A tyrosine on a loop of the target, a bacterial ERF family protein, stood out at this site: it offered a ring to pack against as well as partners for hydrogen bonds. A neighbouring helix added a largely uncharged surface with a lysine at one end. The starting design, a 66-residue minibinder, laid its second helix across both, with its first and third helices on the flanks. Nothing was tested at the bench; all structures and changes in binding were computed.

Target sequence: MSEIIKVLSTIQQKIKAKKDAKNKFAKYEYRTIESILENYKKASEGLETTLTFSEKILCDFDGKIILEATAILQKANESISSNAIVEIDYNHKGMSKEQIWGTASTYAKKRAVSSLLCLDDSEDDPDSLDNDENPNSNSLVDEIKNLAKINNVAIEQILKCEKLKSLENAKPEQLHKILDNLRS

Starting binder sequence: QELSESGQRAAARVLEEARGFLAENPTLPGLDFMLDNVDVVYPDQSEEVREALYQVIVEEFERLQQ

Backbone model:
């Protein structure tokens, strides 16, 4: 077992125990991003890891944001990551642009790191889980994104047409179908 | 427990925002998003006030489930 996987497993075990003790809304399990990061720092003490995030706007379509957040755990030259794609109405009435952007960013990061650390979010869509469960899909997803750019097709249109929440969580059969359609 | 006038105005604003958002997103992810919105928009509020804001959102979500 690689060192990064051993370290991740250790962190997941430590954080899971503390999660069970921190249930602020017993009926609706809720955790802040700050609480998750604080518990990560405690669980990773002495393991010489870093946790970082990256964000990418995949699409801004008809006032909706498609945002991808990636949580990255790194130790030495090894890393493991998880992502989350969230859709939010960027022009939601009653909320400012800054409010929507800040909340969407925080929400996407929280979902990505929760997936990476295996926090109990069973009510969330399981298709947003770690891409490592389907490793071949990452190269297919990259090819689809490239062909969509070439053909001036929005990723959101592809997701809507295929009834998918994300390309990264789609089955290989669906990714090949999408790829064939873009090539035709 | 009674909120200050400032806390009462925040609660009224959060209720209006939750009504609009949760009507279009009446799911557990939608609830979670609105709770995060409180953390982002009202980071300097006391824990008592923040808990009241969360409760406003949860109550509205529950009303929509009926």

## Round 1: G20T, F33G, D36F

The calculation strongly disfavored G20T, F33G and D36F, and the starting design was kept. Binder Phe33 had rested against target Ile88, Thr103, Ala104 and Tyr107, while Asp36 had hydrogen-bonded to target Tyr30 and formed a salt bridge with Lys110. Binder Gly20 had only grazed target His92. The variant could not be placed reliably, plausibly because it gave up both a well-packed ring and a paired charge.

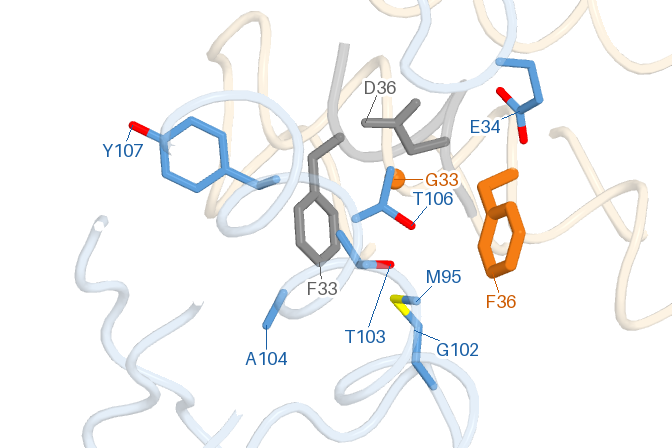
D36F and F33G are shown near target Thr103, Ala104 and Tyr107, with old side chains gray, new ones orange and target residues blue. The close-ups each come from a single predicted structure, whose polar contacts are dashed; some don't hold up in repeat predictions, and the text doesn't count them.

## Round 2: D32E, E51W

Predicted binding improved with D32E and E51W, and both were carried forward. Like the aspartate before it, binder Glu32 lay against target Tyr30 and Tyr107 and paired with Lys110. On helix 3, position 51 exchanged contact with target Lys24 for packing against Phe25. Binder Asp36 also gained target Thr106, and binder Arg50 paired with target Glu34. The longer acid or the new aromatic contact may have helped.

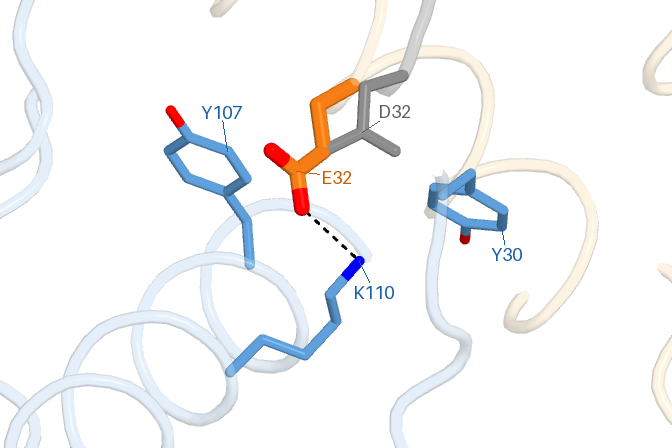
D32E is shown with target Tyr30, Tyr107 and Lys110.

## Round 3: E2P, L35M, A52V

Adding E2P, L35M and A52V gave a design that outperformed its parent in silico and became the best design so far. Binder Met35 kept leucine's packing and backbone hydrogen bond with target Tyr30. Positions 2, in a loop, and 52, on helix 3, had no lasting target contact before or after, and the Arg50 salt bridge disappeared. These contacts did not explain the gain.

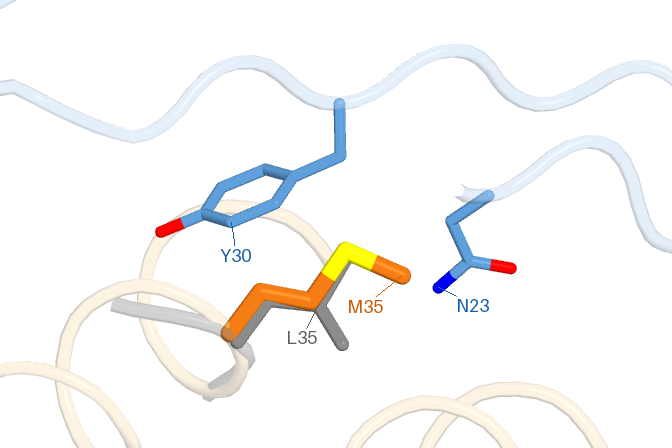
L35M is shown beside target Asn23 and Tyr30.

## Round 4: F21Y, N37R, W51E

The variant with F21Y, N37R and W51E was expected to be a much weaker binder and was dropped. Binder Tyr21 still met target His92 and Met95. Glu51 formed a salt bridge with target Lys24, whereas Trp51 had by now lacked a steady partner. Arg37 kept asparagine's hydrogen bond to target Gln99 but lost the one to Thr103, and binder Glu17 lost its bond to Gln99. A long, charged side chain may have suited this patch poorly.

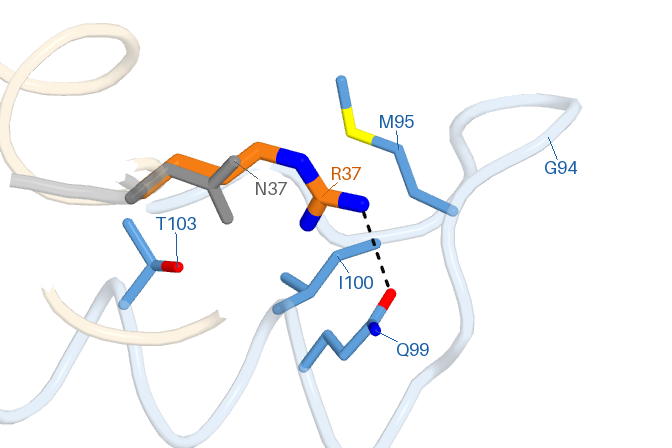
N37R is shown among target Met95, Gln99 and Thr103.

## Round 5: M34V, W51Y

M34V with W51Y sharply reduced predicted binding, so neither was retained. Binder Met34 had packed against target Met95, which the shorter valine scarcely reached, and binder Asn37 lost its hydrogen bond to target Gln99. Tyr51 picked up target Phe25. Valine's short reach and low preference for helices offered a possible explanation, although its effect was not isolated.

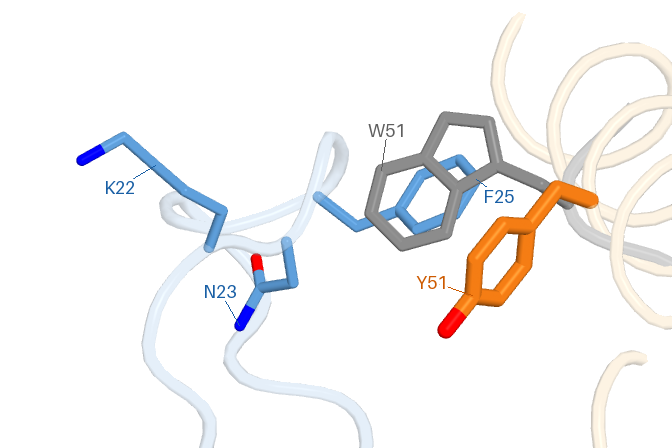
W51Y is shown near target Lys22, Asn23 and Phe25.

## Round 6: P29D, N37F

Predicted binding was essentially unchanged by P29D and N37F, and the best design so far stood. Binder Pro29 had brushed target Tyr107; Asp29 instead paired with target Arg111. Phe37 traded hydrogen bonds to target Gln99 and Thr103 for packing against Met95, while binder Arg13 replaced Glu17 in bonding to Gln99. Gains and losses may have cancelled.

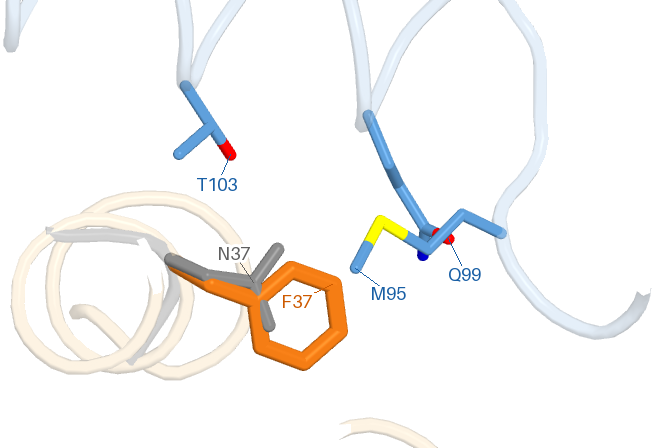
N37F is shown with target Met95, Gln99 and Thr103, the old binder superimposed on the new pose.

## Round 7: E32D, D36Q, Y54W

The combination of E32D, D36Q and Y54W underperformed badly in silico and was discarded. Binder Asp32 still paired with target Lys110 but lost Tyr30, and neutral Gln36 offered Lys110 a hydrogen bond in place of a salt bridge. Trp54 touched target Thr32 as well as Tyr30, while binder Phe21 and Met34 lost target Met95. Since the starting design had accommodated Asp32, the missing charge at 36 was a reasonable suspect.

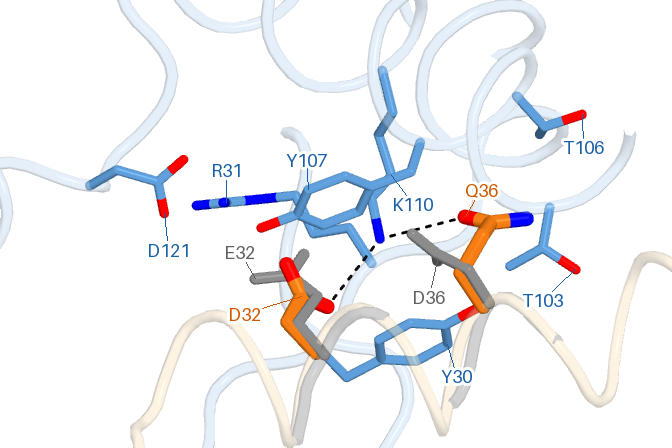
D36Q and E32D are shown with target Tyr30, Thr106, Tyr107 and Lys110.

## Round 8: A11R, M35L, W51E

A11R, M35L and W51E were disfavored by the calculation and left behind. Binder position 11 made no stable target contact either way, Leu35 engaged target Tyr30 as methionine had, and Glu51 just skimmed target Lys24. The contacts explained little. However, two of the edits reversed earlier ones, suggesting that Met35, Trp51 or both contributed something.

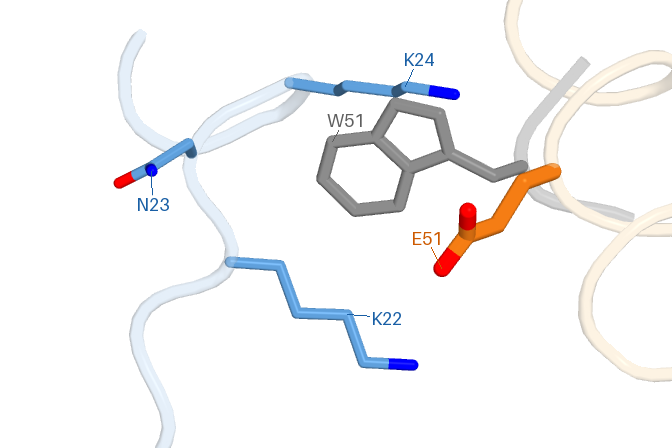
W51E is shown beside target Lys22, Asn23 and Lys24.

## Round 9: E47S, Y54L

With E47S and Y54L, the design was expected to be a weaker binder, and it was not kept. Neither residue at binder position 47 held on to the target. Tyr54 had leaned on target Tyr30, whereas Leu54 met Phe25 instead. Losing the contact between aromatic rings may have cost more than leucine returned.

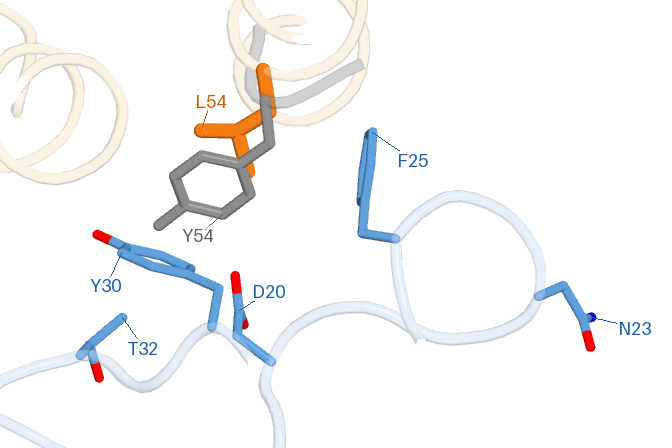
Y54L is shown with target Phe25, Tyr30 and Thr32.

## Round 10: L31R, D36P, E47D

Predicted binding was greatly reduced by L31R, D36P and E47D, which were rejected. No dependable complex emerged. Binder Leu31 had packed against target Tyr28, and Asp36 had linked target Tyr30 and Lys110; Glu47 had lacked a steady partner. Proline carries neither a charge nor a backbone amide hydrogen, so it could have both broken that link and distorted helix 2.

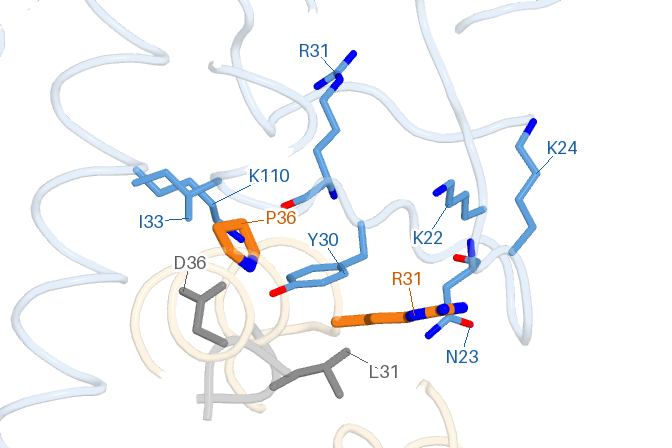
D36P and L31R are shown near target Tyr30 and Lys110, with the variant overlaid on the earlier design's pose.

## Round 11: L28M, E32S, N37V

L28M, E32S and N37V together were heavily disfavored by the calculation and went no further. Binder Met28 preserved contact with target Tyr28. Ser32, however, lost the salt bridge to target Lys110, and Val37 met target Met95 and Thr103 without asparagine's hydrogen bonds. The binder shifted, its Phe21 leaving target His92 and Met95 for Tyr90. The lost polar interactions had probably helped hold it in register.

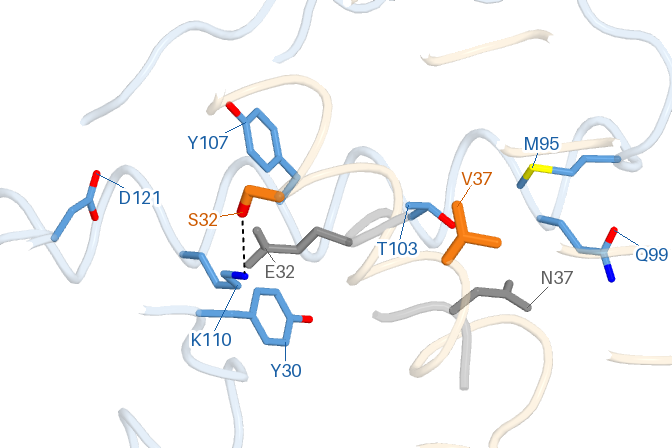
E32S and N37V are shown with target Met95, Thr103, Tyr107 and Lys110.

## Round 12: F33H, V58S, F61V

A far weaker binder was expected from F33H, V58S and F61V, so the set was dropped. Its position on the target was uncertain. Binder Phe33 had covered target Thr103, Ala104 and Tyr107; Val58 had met target Phe25 and Tyr28, and Phe61 also Tyr28. Each replacement was more polar or smaller, which probably eroded hydrophobic packing on both helices.

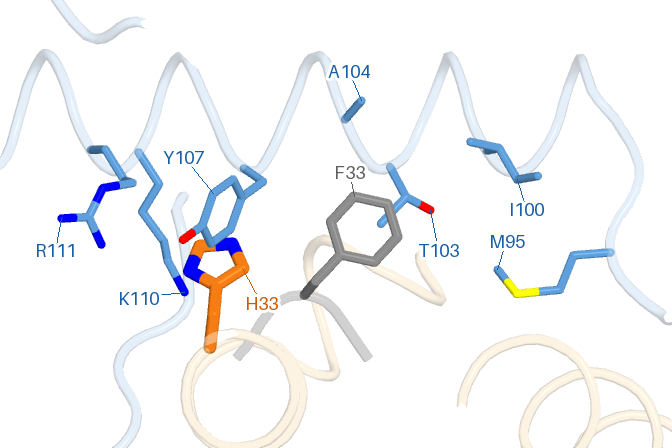
F33H is shown near target Thr103, Ala104 and Tyr107, with the variant placed on the earlier design's pose.

## Round 13: F21W, F33R, V40E

The design bearing F21W, F33R and V40E underperformed by a wide margin in silico and was set aside. It yielded no trustworthy binding geometry. Binder Phe33 and Val40 had sat on uncharged parts of the target helix, the latter against Gly102 and Thr106. Burying charges there would probably strip away their water without compensation. Tryptophan also added bulk where binder Phe21 had met target His92 and Met95.

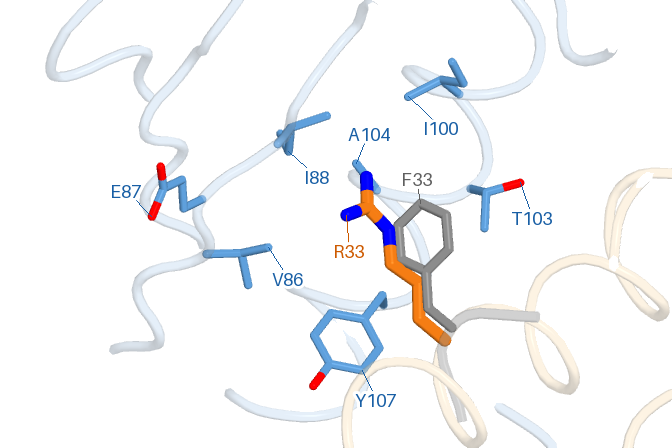
F33R is shown near target Ile88, Ala104 and Tyr107, with the variant superimposed on the earlier design's pose.

## Round 14: F21L, D36M, D39W

The calculation strongly disfavored F21L, D36M and D39W, and none was adopted. The variant could not be positioned with confidence. The side chains of binder Asp36 and Asp39 had both hydrogen-bonded to target Tyr30, and their replacements were poorly equipped to reproduce those bonds or the pairing of Asp36 with Lys110. Removing the ring beside target His92 may have added to the loss.

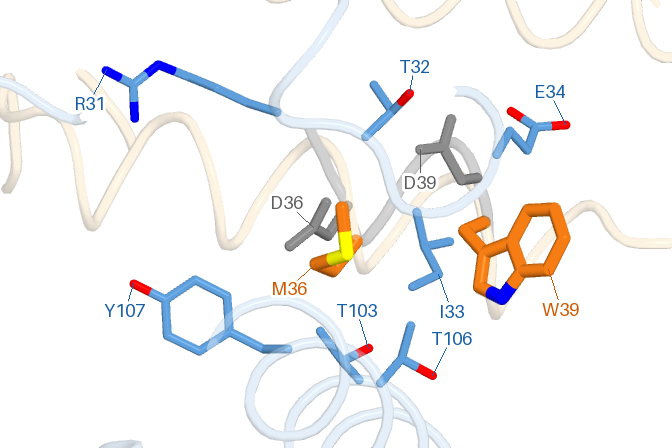
D36M and D39W are shown near target Thr32, Glu34, Thr106 and Tyr107.

## Round 15: L31I, E32R

After L31I and E32R, predicted binding was much reduced, and the best design so far remained in place. The modelled complex was unreliable. Isoleucine kept hydrophobic character where binder Leu31 had met target Tyr28, but Arg32 reversed the charge that had paired with target Lys110. Repulsion seemed the likelier cause.

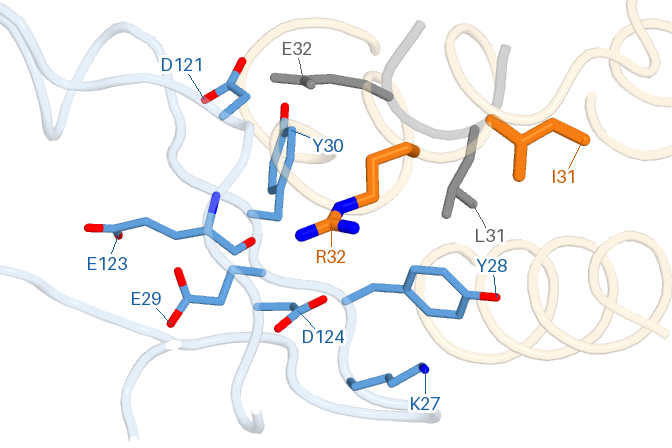
E32R and L31I are shown near target Tyr28, Tyr30 and Asp121, with the variant overlaid on the earlier design's pose.

## Round 16: E32K, D39G, E62L

E32K, D39G and E62L underperformed severely in silico and were discarded. Again no convincing placement was found with a positive residue at binder position 32. The other edits removed side chains that had hydrogen-bonded to the target, Asp39 to Tyr30 and Glu62 to Tyr28, so a clash of charges with target Lys110 may have been only part of the cause.

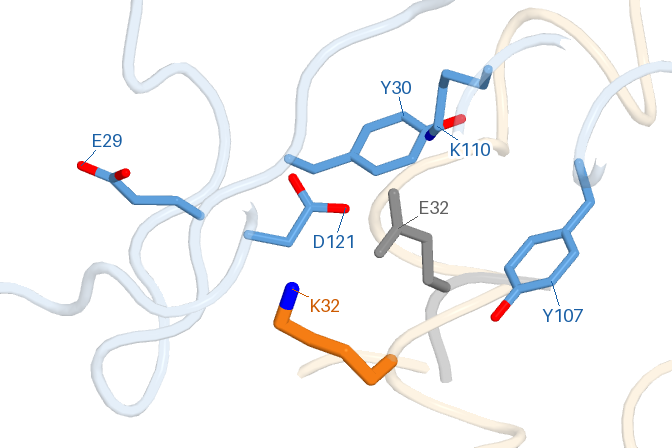
E32K is shown near target Tyr30, Tyr107 and Lys110, with the variant placed on the earlier design's pose.

## Round 17: E17N, N37F, E59R

The variant with E17N, N37F and E59R was expected to be a stronger binder and became the best design so far. Binder Asn17 stayed against target Met95 but lacked glutamate's hydrogen bond to Gln99. Phe37 gave up its predecessor's hydrogen bonds and lay against target Met95 and Gln99. Position 59 remained without a steady partner, and binder Val58 lost target Phe25. Aromatic rings pack well against methionine, which may have helped. Yet N37F had brought no net gain alongside P29D, so the accompanying edits evidently mattered.

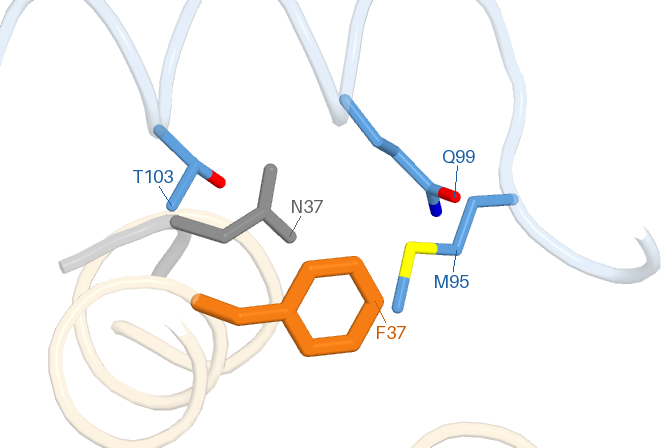
N37F is shown with target Met95, Gln99 and Thr103.

## Round 18: L31I, D39E, V40H

L31I, D39E and V40H reduced predicted binding and were not carried forward. Binder Ile31 still touched target Tyr28. Glu39 packed against target Tyr30 and Thr32, but lost the hydrogen bond to Tyr30 and sat near the like charge of target Glu34. His40 met target Gln99 and Gly102, where valine had met Gly102 and Thr103. The binder moved, and its Tyr54 lost target Phe25, suggesting that the larger side chains fitted less well.

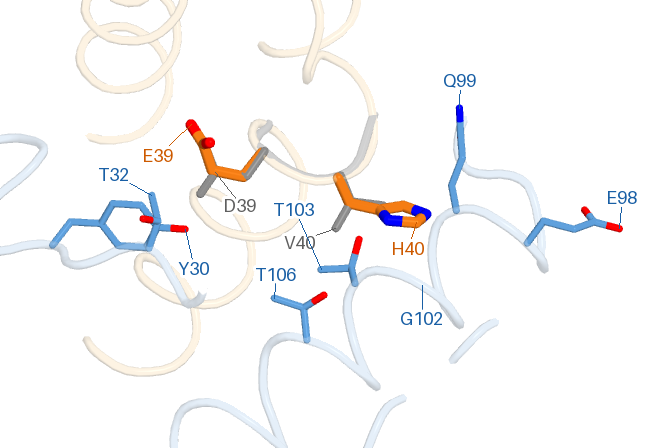
V40H and D39E are shown with target Tyr30, Thr32, Gln99 and Gly102.

## The resulting design

The best design overall came from round 17 and was strongly favored over the start by the calculation. It carried E2P, E17N, D32E, L35M, N37F, E51W, A52V and E59R.

Final binder sequence: QPLSESGQRAAARVLENARGFLAENPTLPGLEFMMDFVDVVYPDQSEEVRWVLYQVIVREFERLQQ

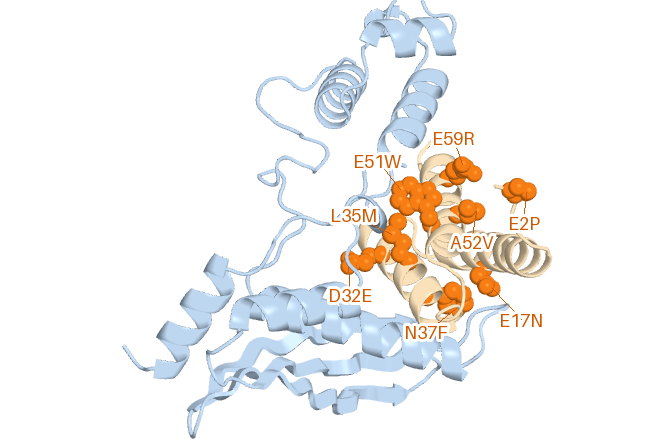
The whole final complex is shown with the target pale blue, the binder pale orange and side chains that differ from the start as orange spheres.

## What the predictions favored

Because edits came in groups, preferences at single positions remained inferences. Helix 2 carried the core of the interface. The predictions favored acids at binder positions 32 and 36, paired with target Lys110, and hydrogen bonds to target Tyr30 from Asp36, Asp39 and the backbone at position 35. They favored phenylalanine at 33 over target Ile88, Thr103, Ala104 and Tyr107, and a compact valine at 40 against target Gly102. Around target Met95, they favored binder Phe21 and Met34, with either a hydrogen-bonding asparagine or a packing phenylalanine at 37.

The target's aromatic loop was best matched by hydrophobic side chains: binder Leu28, Leu31, Val58 and Phe61 around target Tyr28, and binder Trp51 and Tyr54 by target Phe25.

The changes to avoid, according to the predictions, were removing the acid at 32 or 36, placing a positive charge at 32 or 37, putting polar or charged groups at 33 or 40, introducing proline or glycine into the middle of helix 2, and shrinking the side chains that covered target Met95 and the aromatic loop.